The target is a Tir chaperone protein (CesT) family protein from Halodesulfovibrio.

Target sequence: MDNHTIIQGVLKEFGKIIDLESLALNQDGSCKLMFDNELEINFELDQTTDSLFLISPVAVGNEKLFADALQLNLFWGELNGCRFILLGNTNVLALMRRIPVERFDLITLETELEKFLETVSVWKQAFENKLQEEQESASTSDQYMQNFMNRV

Starting minibinder: MSEEELKEYEERKRVLEKLIMAAYFGSGSSPDDLEEVIEAIEEFIEELEKSDEEDEDKDEELRELEQLYNSARELRRMRKGVEIQVAKRDKLR

Co-folded model of the target and the binder:
């Protein structure tokens, strides 16, 4: 049984669980799903590695954030087996998880997907918090410095 | 460029980055939301280009905004014609 047929069979059963009757890979081996109107996940079949990839956006980044993400890629345990990537030719940082088709069944999909979504949620929040802290700290610092200068 | 001007640039750029995330990845977003963000980036680029500043900071700021602009346009292209199905996460168990 080829990879596409295996994945389609599992996705059909998974669709019953999440109330989606037409969940399937398209002709390009892709499938896009949105959980809770907030967490986009893309299923991508890669025939050269016999793997299904889970891909989800995390943040619009910059050069500093991309450097940090590359360093974080060394820490397999902290990323729960995921890797940071750039989404195509964009500044969007995403997380990616590989599932070998050999190990792909409904139980594995459910387990790996929940772990992946949790990891994505954690990193989306972490980058939002970091960016918000830098903005608030910079604004507070500028306000404080200006007020101090006015006192003298 | 003064420290104050640099921080104003970074704050505006960050707002646009947040709007890209909301327009592309947020639920209930209209098809026009990303277009509005793209137009806002264009306006920022035009304002920066009209500035009388003549230094390397301006060149780098324009390069960064052009990269952001190109990213937003690529995201718009990637979303066009794509079917996304919606589900609730609590169904996963």
């Amino acid at each position: 049984m080829d990879n596409h047929t295996i994945i389609q069979g599992v996705l059909k059963e998974f669709g019953k669980i999440i109330d989606l009757e037409s969940l399937a890979l398209n002709q390009d081996g892709s499938c896009k799903l949105m959980f809770d109107n907030e967490l986009e996940i893309n299923f991508e079949l890669d025939q050269t590695t016999d793997s299904l990839f889970l891909i989800s956006p995390v943040a619009v980044g910059n050069e500093k954030l991309f450097a940090d993400a590359l360093q974080l890629n060394l820490f397999w345990g902290e990323l729960n087996g995921c890797r940071f990537i750039l989404l195509g030719n964009t500044n969007v940082l995403a997380l990616m998880r590989r599932i070998p088709v050999e190990r792909f069944d409904l139980i594995t999909l459910e387990t790996e997907l929940e772990k992946f979504l949790e990891t994505v949620s954690v990193w989306k929040q972490a980058f939002e918090n970091k960016l918000q802290e830098e903005q608030e700290s910079a604004s507070t610092s500028d306000q404080y410095m200006q007020n101090f200068m006015n006192r003298v | 460029m003064s420290e104050e001007e640099l921080k104003e640039y970074e704050e505006r750029k960050r707002v646009l980055e947040k709007l890209i995330m909301a327009a592309y990845f947020g639920s209930g977003s209209s098809p026009d939301d990303l277009e509005e963000v793209i137009e806002a980036i264009e306006e920022f680029i035009e304002e920066l280009e009209k500035s009388d500043e003549e230094d390397e900071d301006k060149d780098e700021e324009l390069r960064e905004l052009e990269q952001l602009y190109n990213s937003a346009r690529e995201l718009r292209r990637m979303r066009k014609g794509v079917e996304i199905q919606v589900a609730k996460r609590d169904k996963l168990r």

All structures here are computed, and each outcome reflects a prediction about the interface, not a measured affinity.

## Design 1: L68G/L92R

Binder Leu68, in helix 3, grazes the target's Val60 and Asn91, while Leu92, in the C-terminal loop, rests against target Phe14 and Phe35. The pair brings a large predicted loss, and the starting design remains the parent sequence. No reliable pose emerges. Glycine may loosen the helix, and charged arginine may suit an aromatic patch poorly.

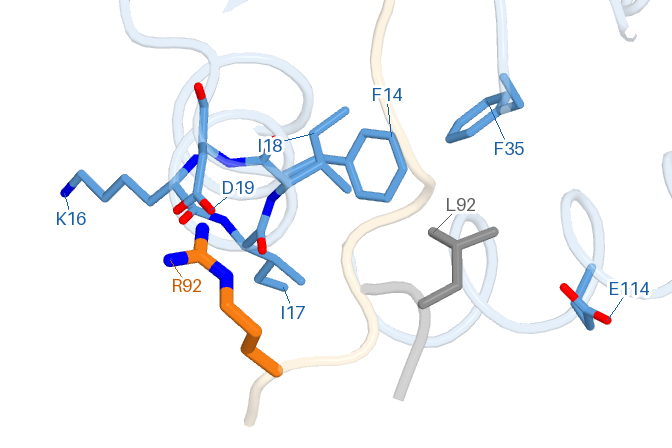
L92R overlaid on the earlier pose near target Phe14 and Phe35, with the old side chain gray, the new one orange and target residues blue. Each close-up shows one of several predicted models, with close polar atoms joined by dashes; some don't hold up in repeat predictions, and the text doesn't count them.

## Design 2: S71T/Q85F

In helix 3, binder Ser71 touches target Thr90 and hydrogen-bonds to the backbone of Asn91. Gln85, on the binder's strand, contacts target Leu20, hydrogen-bonds to Ser22 and pairs its backbone with Lys32 and Met34.

This design scores above the start and becomes the parent sequence. Thr71 keeps serine's contacts, and Phe85 preserves the strand pairing while settling against target Ser22, Leu23 and Cys31. The ring's broader nonpolar surface plausibly helps, though neither substitution is tested alone.

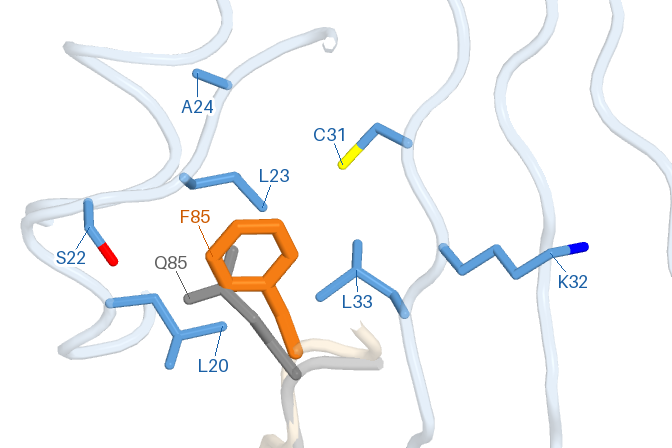
Q85F beside target Leu20, Ser22, Leu23 and Cys31.

## Design 3: R79K/F85V

Binder Arg79, in helix 3, forms a salt bridge with target Glu40, and Phe85 covers target Ser22, Leu23 and Cys31. The variant is expected to be a much weaker binder and is set aside.

Lys79 finds no lasting partner, perhaps because it lacks arginine's reach and broad charged tip. Val85 keeps the backbone pairing but touches target Leu20 and Leu33 instead of the ring's partners.

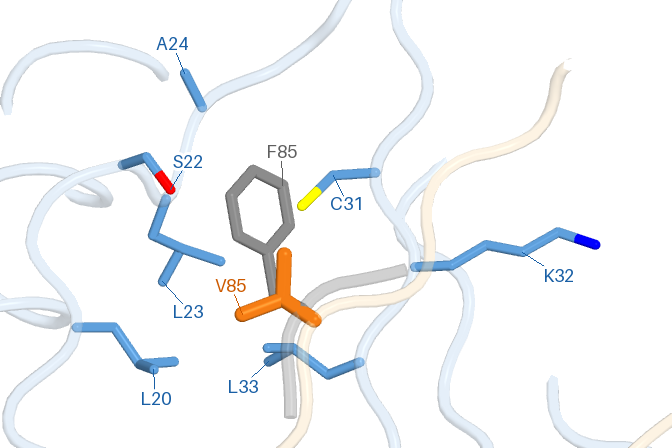
F85V among target Leu20, Ser22, Leu23, Cys31 and Leu33.

## Design 4: G26M/L75E

The binder's loop residue Gly26 brushes target Met34 and Asn37, and Leu75 in helix 3 lies against target Thr90 and Val92. These substitutions are predicted to diminish binding sharply, so the parent sequence stays. The complex cannot be modelled with confidence. Glutamate probably pays to shed water beside a valine, and methionine may restrict a loop that needs glycine's flexibility.

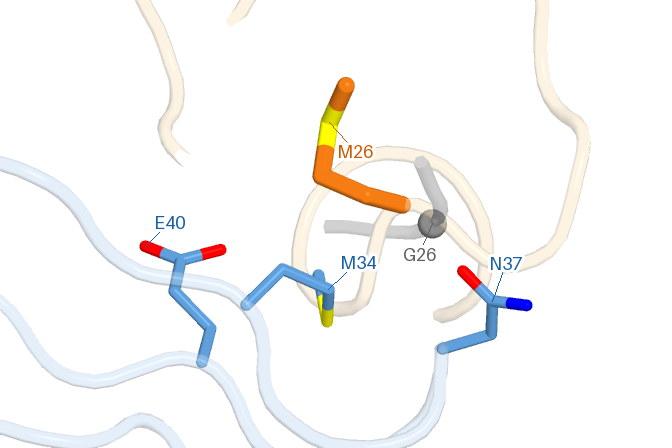
G26M near target Met34, Asn37 and Glu40.

## Design 5: F25N/K91Q

Binder Phe25, in helix 1, contacts target Glu40, Pro57, Leu87 and Val92. Lys91, in the binder's tail, touches target Ile18 and forms a salt bridge with Asp19. The result is a predicted gain, and both substitutions enter the parent sequence.

Asn25 now touches target Met34, while the binder's neighboring Tyr24 takes over Glu40, Pro57 and Leu87. Gln91 stays against target Ile18 and hydrogen-bonds to its backbone. Giving up a ring and a salt bridge may be affordable because other contacts replace them.

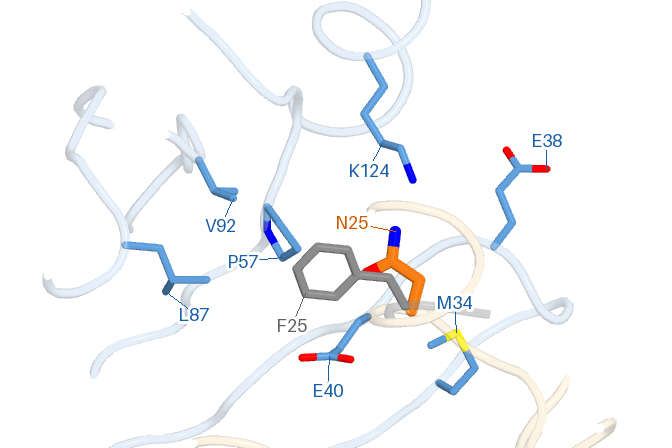
F25N with target Met34, Glu40, Pro57, Leu87 and Val92.

## Design 6: E11R/Q67R

Binder Glu11 in helix 1 and Gln67 in helix 3 only skim target Gln135 and Asn91, respectively. The design scores below the parent sequence and is dropped. Both arginines remain just as peripheral, yet binder Arg79 loses its salt bridge to target Glu40. The local contacts do not explain this.

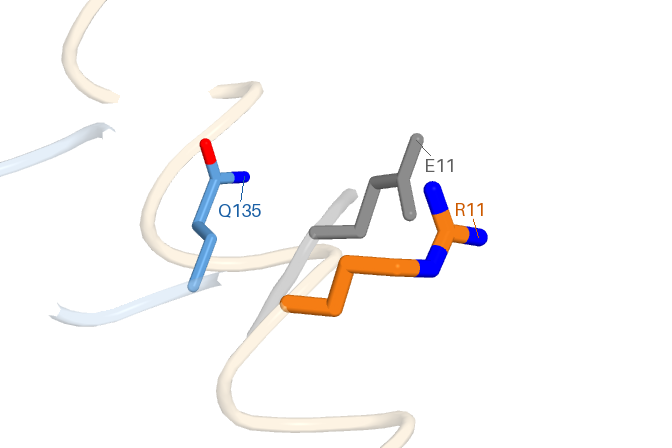
E11R near target Gln135.

## Design 7: E10N/Q67R

Binder Glu10, in helix 1, also has only a glancing contact with target Gln135, as Gln67 does with target Asn91. Changing them gives a predicted loss, leaving the parent sequence in place.

The new side chains gain nothing, while binder Tyr24 and Met78 leave target Leu87, and binder Leu75 leaves Thr90. Q67R is shared with the previous design, but both also remove a negative charge from helix 1, so the cause is unresolved.

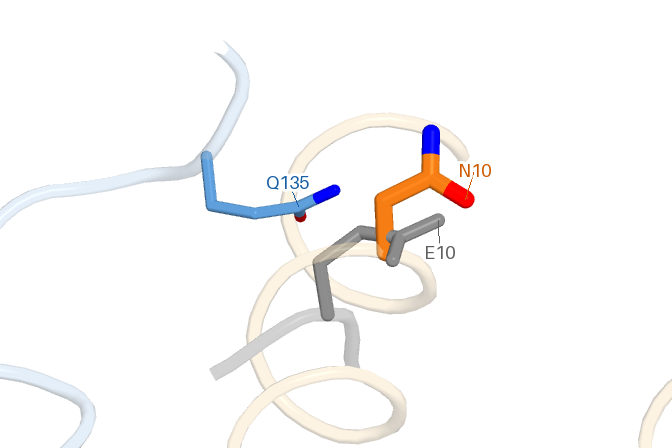
E10N near target Gln135.

## Design 8: M21Q/L92W

From helix 1, binder Met21 spans target Pro57, Val58, Ala59 and Val60, while Leu92 sits on target Phe14 and Phe35. The design scores far below the parent sequence and is not kept.

Trp92 reaches further, adding target Ile18, Leu113, Glu114 and Leu117 and a hydrogen bond to Glu110. Gln21 trades its packing for a hydrogen bond to the backbone of target Val60, and binder Arg14, Glu17 and Tyr24 lose contacts too. A weakened helix 1 may outweigh the added contacts, or tryptophan may itself be too bulky.

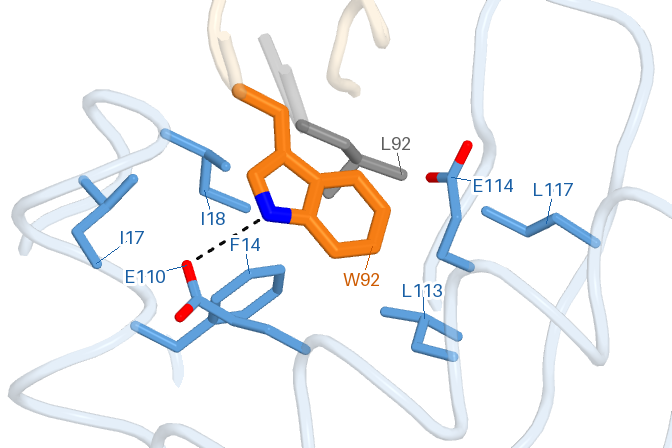
L92W among target Phe14, Ile18, Phe35, Glu110, Leu113 and Leu117.

## Design 9: E74N/Q91N

Binder Glu74, in helix 3, leans on target Thr90, and Gln91 both touches and hydrogen-bonds to target Ile18. Shortening the two is predicted to diminish binding greatly, and the parent sequence stands. With no trustworthy pose, one can only suggest that asparagine falls short of these partners or, at position 74, weakens the helix.

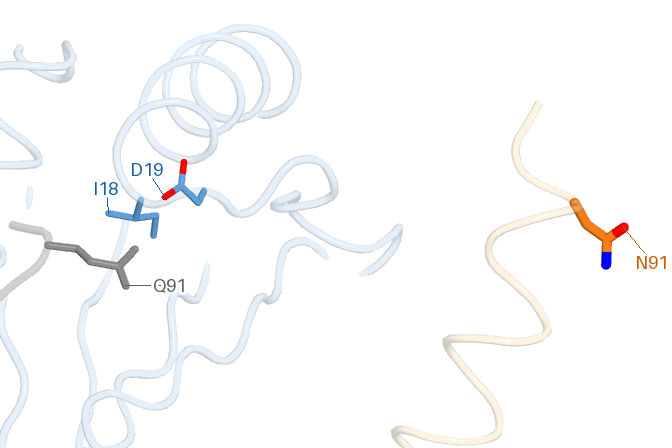
Q91N overlaid on the earlier pose, beside target Ile18 and Asp19.

## Design 10: R79K/Q91L

Binder Arg79 bridges to target Glu40 despite the like charge of target Lys32 nearby, and Gln91 hydrogen-bonds to the backbone of target Ile18. This variant is expected to be a weaker binder and is discarded.

Lys79 again has no stable contact. Leu91 touches target Ile18 and Asp19, but its side chain cannot hydrogen-bond. The pose shifts, bringing binder Tyr24 onto target Val58 and Ala59 while Arg14, Glu17 and Lys18 in helix 1 lose contacts. The missing polar anchors may allow this movement.

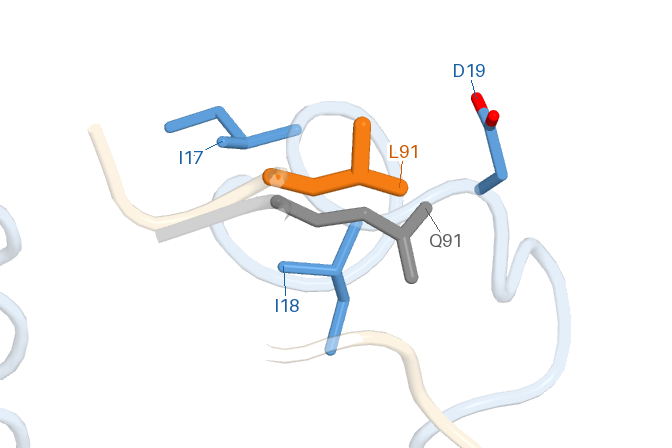
Q91L beside target Ile17, Ile18 and Asp19.

## Design 11: Y24W/T71S

Binder Tyr24 lies against target Glu40, Pro57 and Leu87, and Thr71 contacts target Thr90 and the backbone of Asn91. A large predicted loss follows, so neither substitution is retained. The binder has no dependable placement. Because serine made threonine's contacts in the starting design, crowding by tryptophan is the likelier explanation, though it is not isolated.

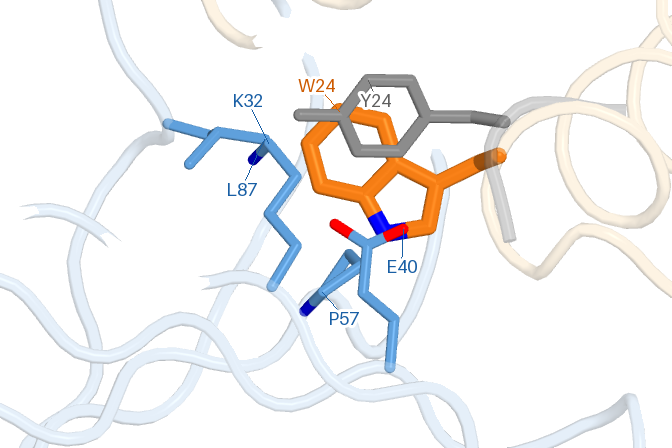
Y24W overlaid on the earlier pose, near target Glu40, Pro57 and Leu87.

## Design 12: Y24M/R93H

Binder Tyr24 again gives way at the target's Glu40, Pro57 and Leu87, and the terminal Arg93 has no persistent contact in the parent sequence. Together the substitutions are predicted to boost binding, and both are carried forward.

Met24 keeps only target Pro57, and His93 stays free. Binder Asn25, however, now packs and pairs its backbone with target Glu38 and hydrogen-bonds to Lys124. The slimmer, flexible methionine may let its neighbor settle there, although histidine could contribute.

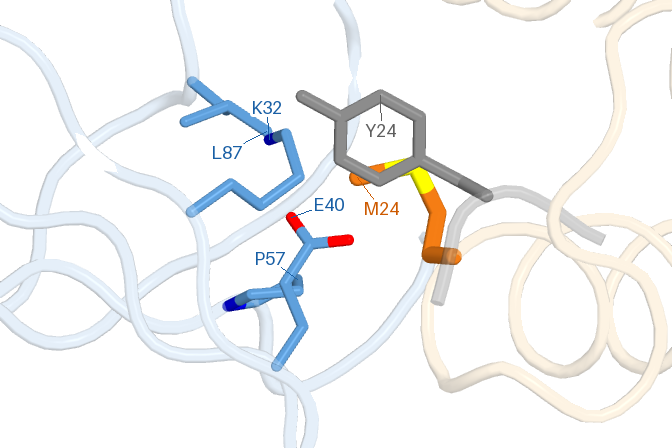
Y24M near target Glu40, Pro57 and Leu87.

## Design 13: E74I/R79F

On helix 3, binder Glu74 touches target Thr90, and Arg79 pairs with target Glu40 close to Lys32. The design scores far below the parent sequence, which is kept.

Ile74 contacts target Asn89 as well as Thr90, and Phe79 rests on Lys32. The salt bridge is gone, as it was with lysine, suggesting that extra nonpolar contact does not replace it. Isoleucine may also suit the helix less well than glutamate.

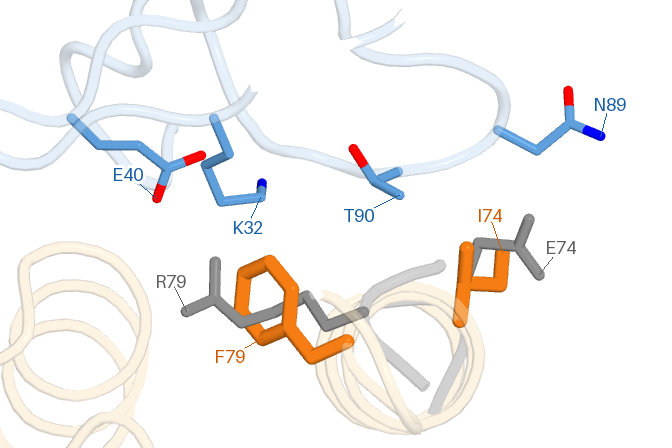
E74I and R79F with target Lys32, Glu40, Asn89 and Thr90.

## Design 14: N25D/A87G

Binder Asn25 engages target Glu38 and Lys124. On the binder's strand, Ala87 pairs its backbone with target Met34 and Asp36 and touches Phe35. The variant is expected to be a far weaker binder and is not adopted. No credible pose is found. Aspartate could be repelled by target Glu38, while glycine removes a methyl group and may loosen the strand.

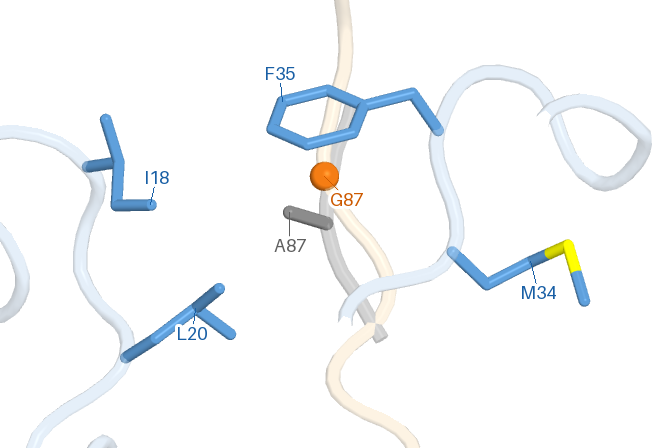
A87G near target Ile18, Leu20, Met34 and Phe35.

## Design 15: V82I/L92Q

The binder's loop residue Val82 touches target Lys32, and Leu92 contacts target Phe14, Phe35 and Glu114. The predicted loss is large, and the parent sequence is unchanged.

Ile82 keeps valine's contact, but Gln92 makes no sustained contact, and binder Gln91 loses its hydrogen bond to target Ile18. Replacing leucine with a polar side chain probably releases the tail from the aromatic patch.

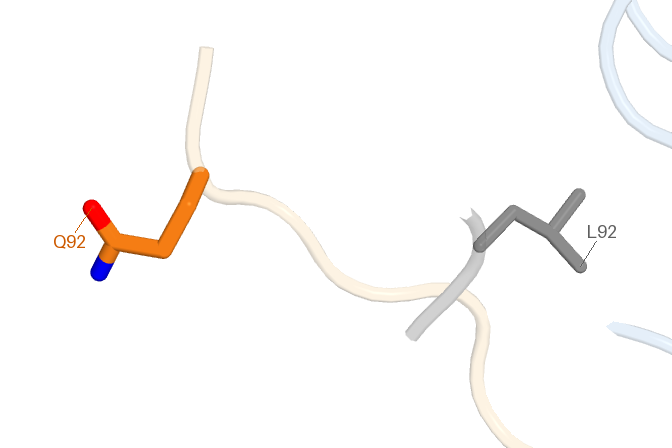
L92Q, with the earlier binder overlaid on the new pose.

## What the target favors

Design 12 is the best overall, carrying Y24M, F25N, S71T, Q85F, K91Q and R93H. It scores far above the start, with a confidently predicted interface.

Final sequence: MSEEELKEYEERKRVLEKLIMAAMNGSGSSPDDLEEVIEAIEEFIEELEKSDEEDEDKDEELRELEQLYNTARELRRMRKGVEIFVAKRDQLH

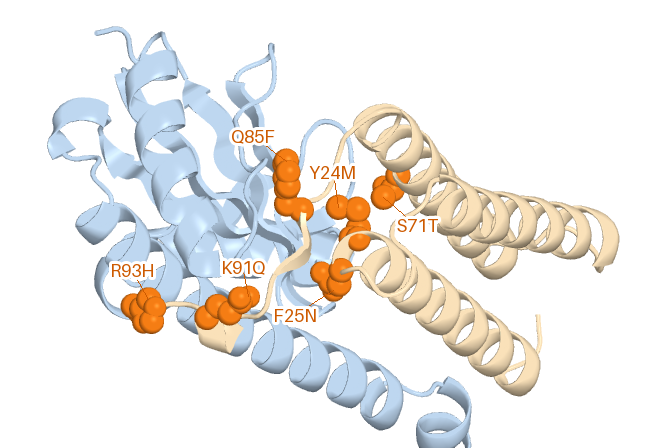
The whole final complex, with the target pale blue, the binder pale orange and side chains that differ from the start as orange spheres.

Since substitutions came in pairs, individual preferences are inferences. The predictions favor a binder strand paired with the target's Lys32 to Asp36 stretch, with an aromatic ring at position 85 and alanine at 87. In the binder's tail, they favor glutamine at 91 for the backbone of target Ile18, and a medium-sized hydrophobic residue at 92 for target Phe14 and Phe35. Binder Arg89, never varied, adds a salt bridge to target Glu118.

On helix 1, they favor flexible nonpolar side chains at 21 and 24 against the target's Pro57 to Val60 stretch, with neutral, polar Asn25 beside target Glu38 and Lys124. On helix 3, binder Thr71, Glu74 and Leu75 gather around target Thr90, and arginine at 79 reaches target Glu40.

The predictions argue against polar or charged residues at binder positions 21, 75 and 92, tryptophan at 24 or 92, and new glycines in a helix or strand. They also disfavor replacing Arg79, even with lysine, and adding positive charge at the interface's rim.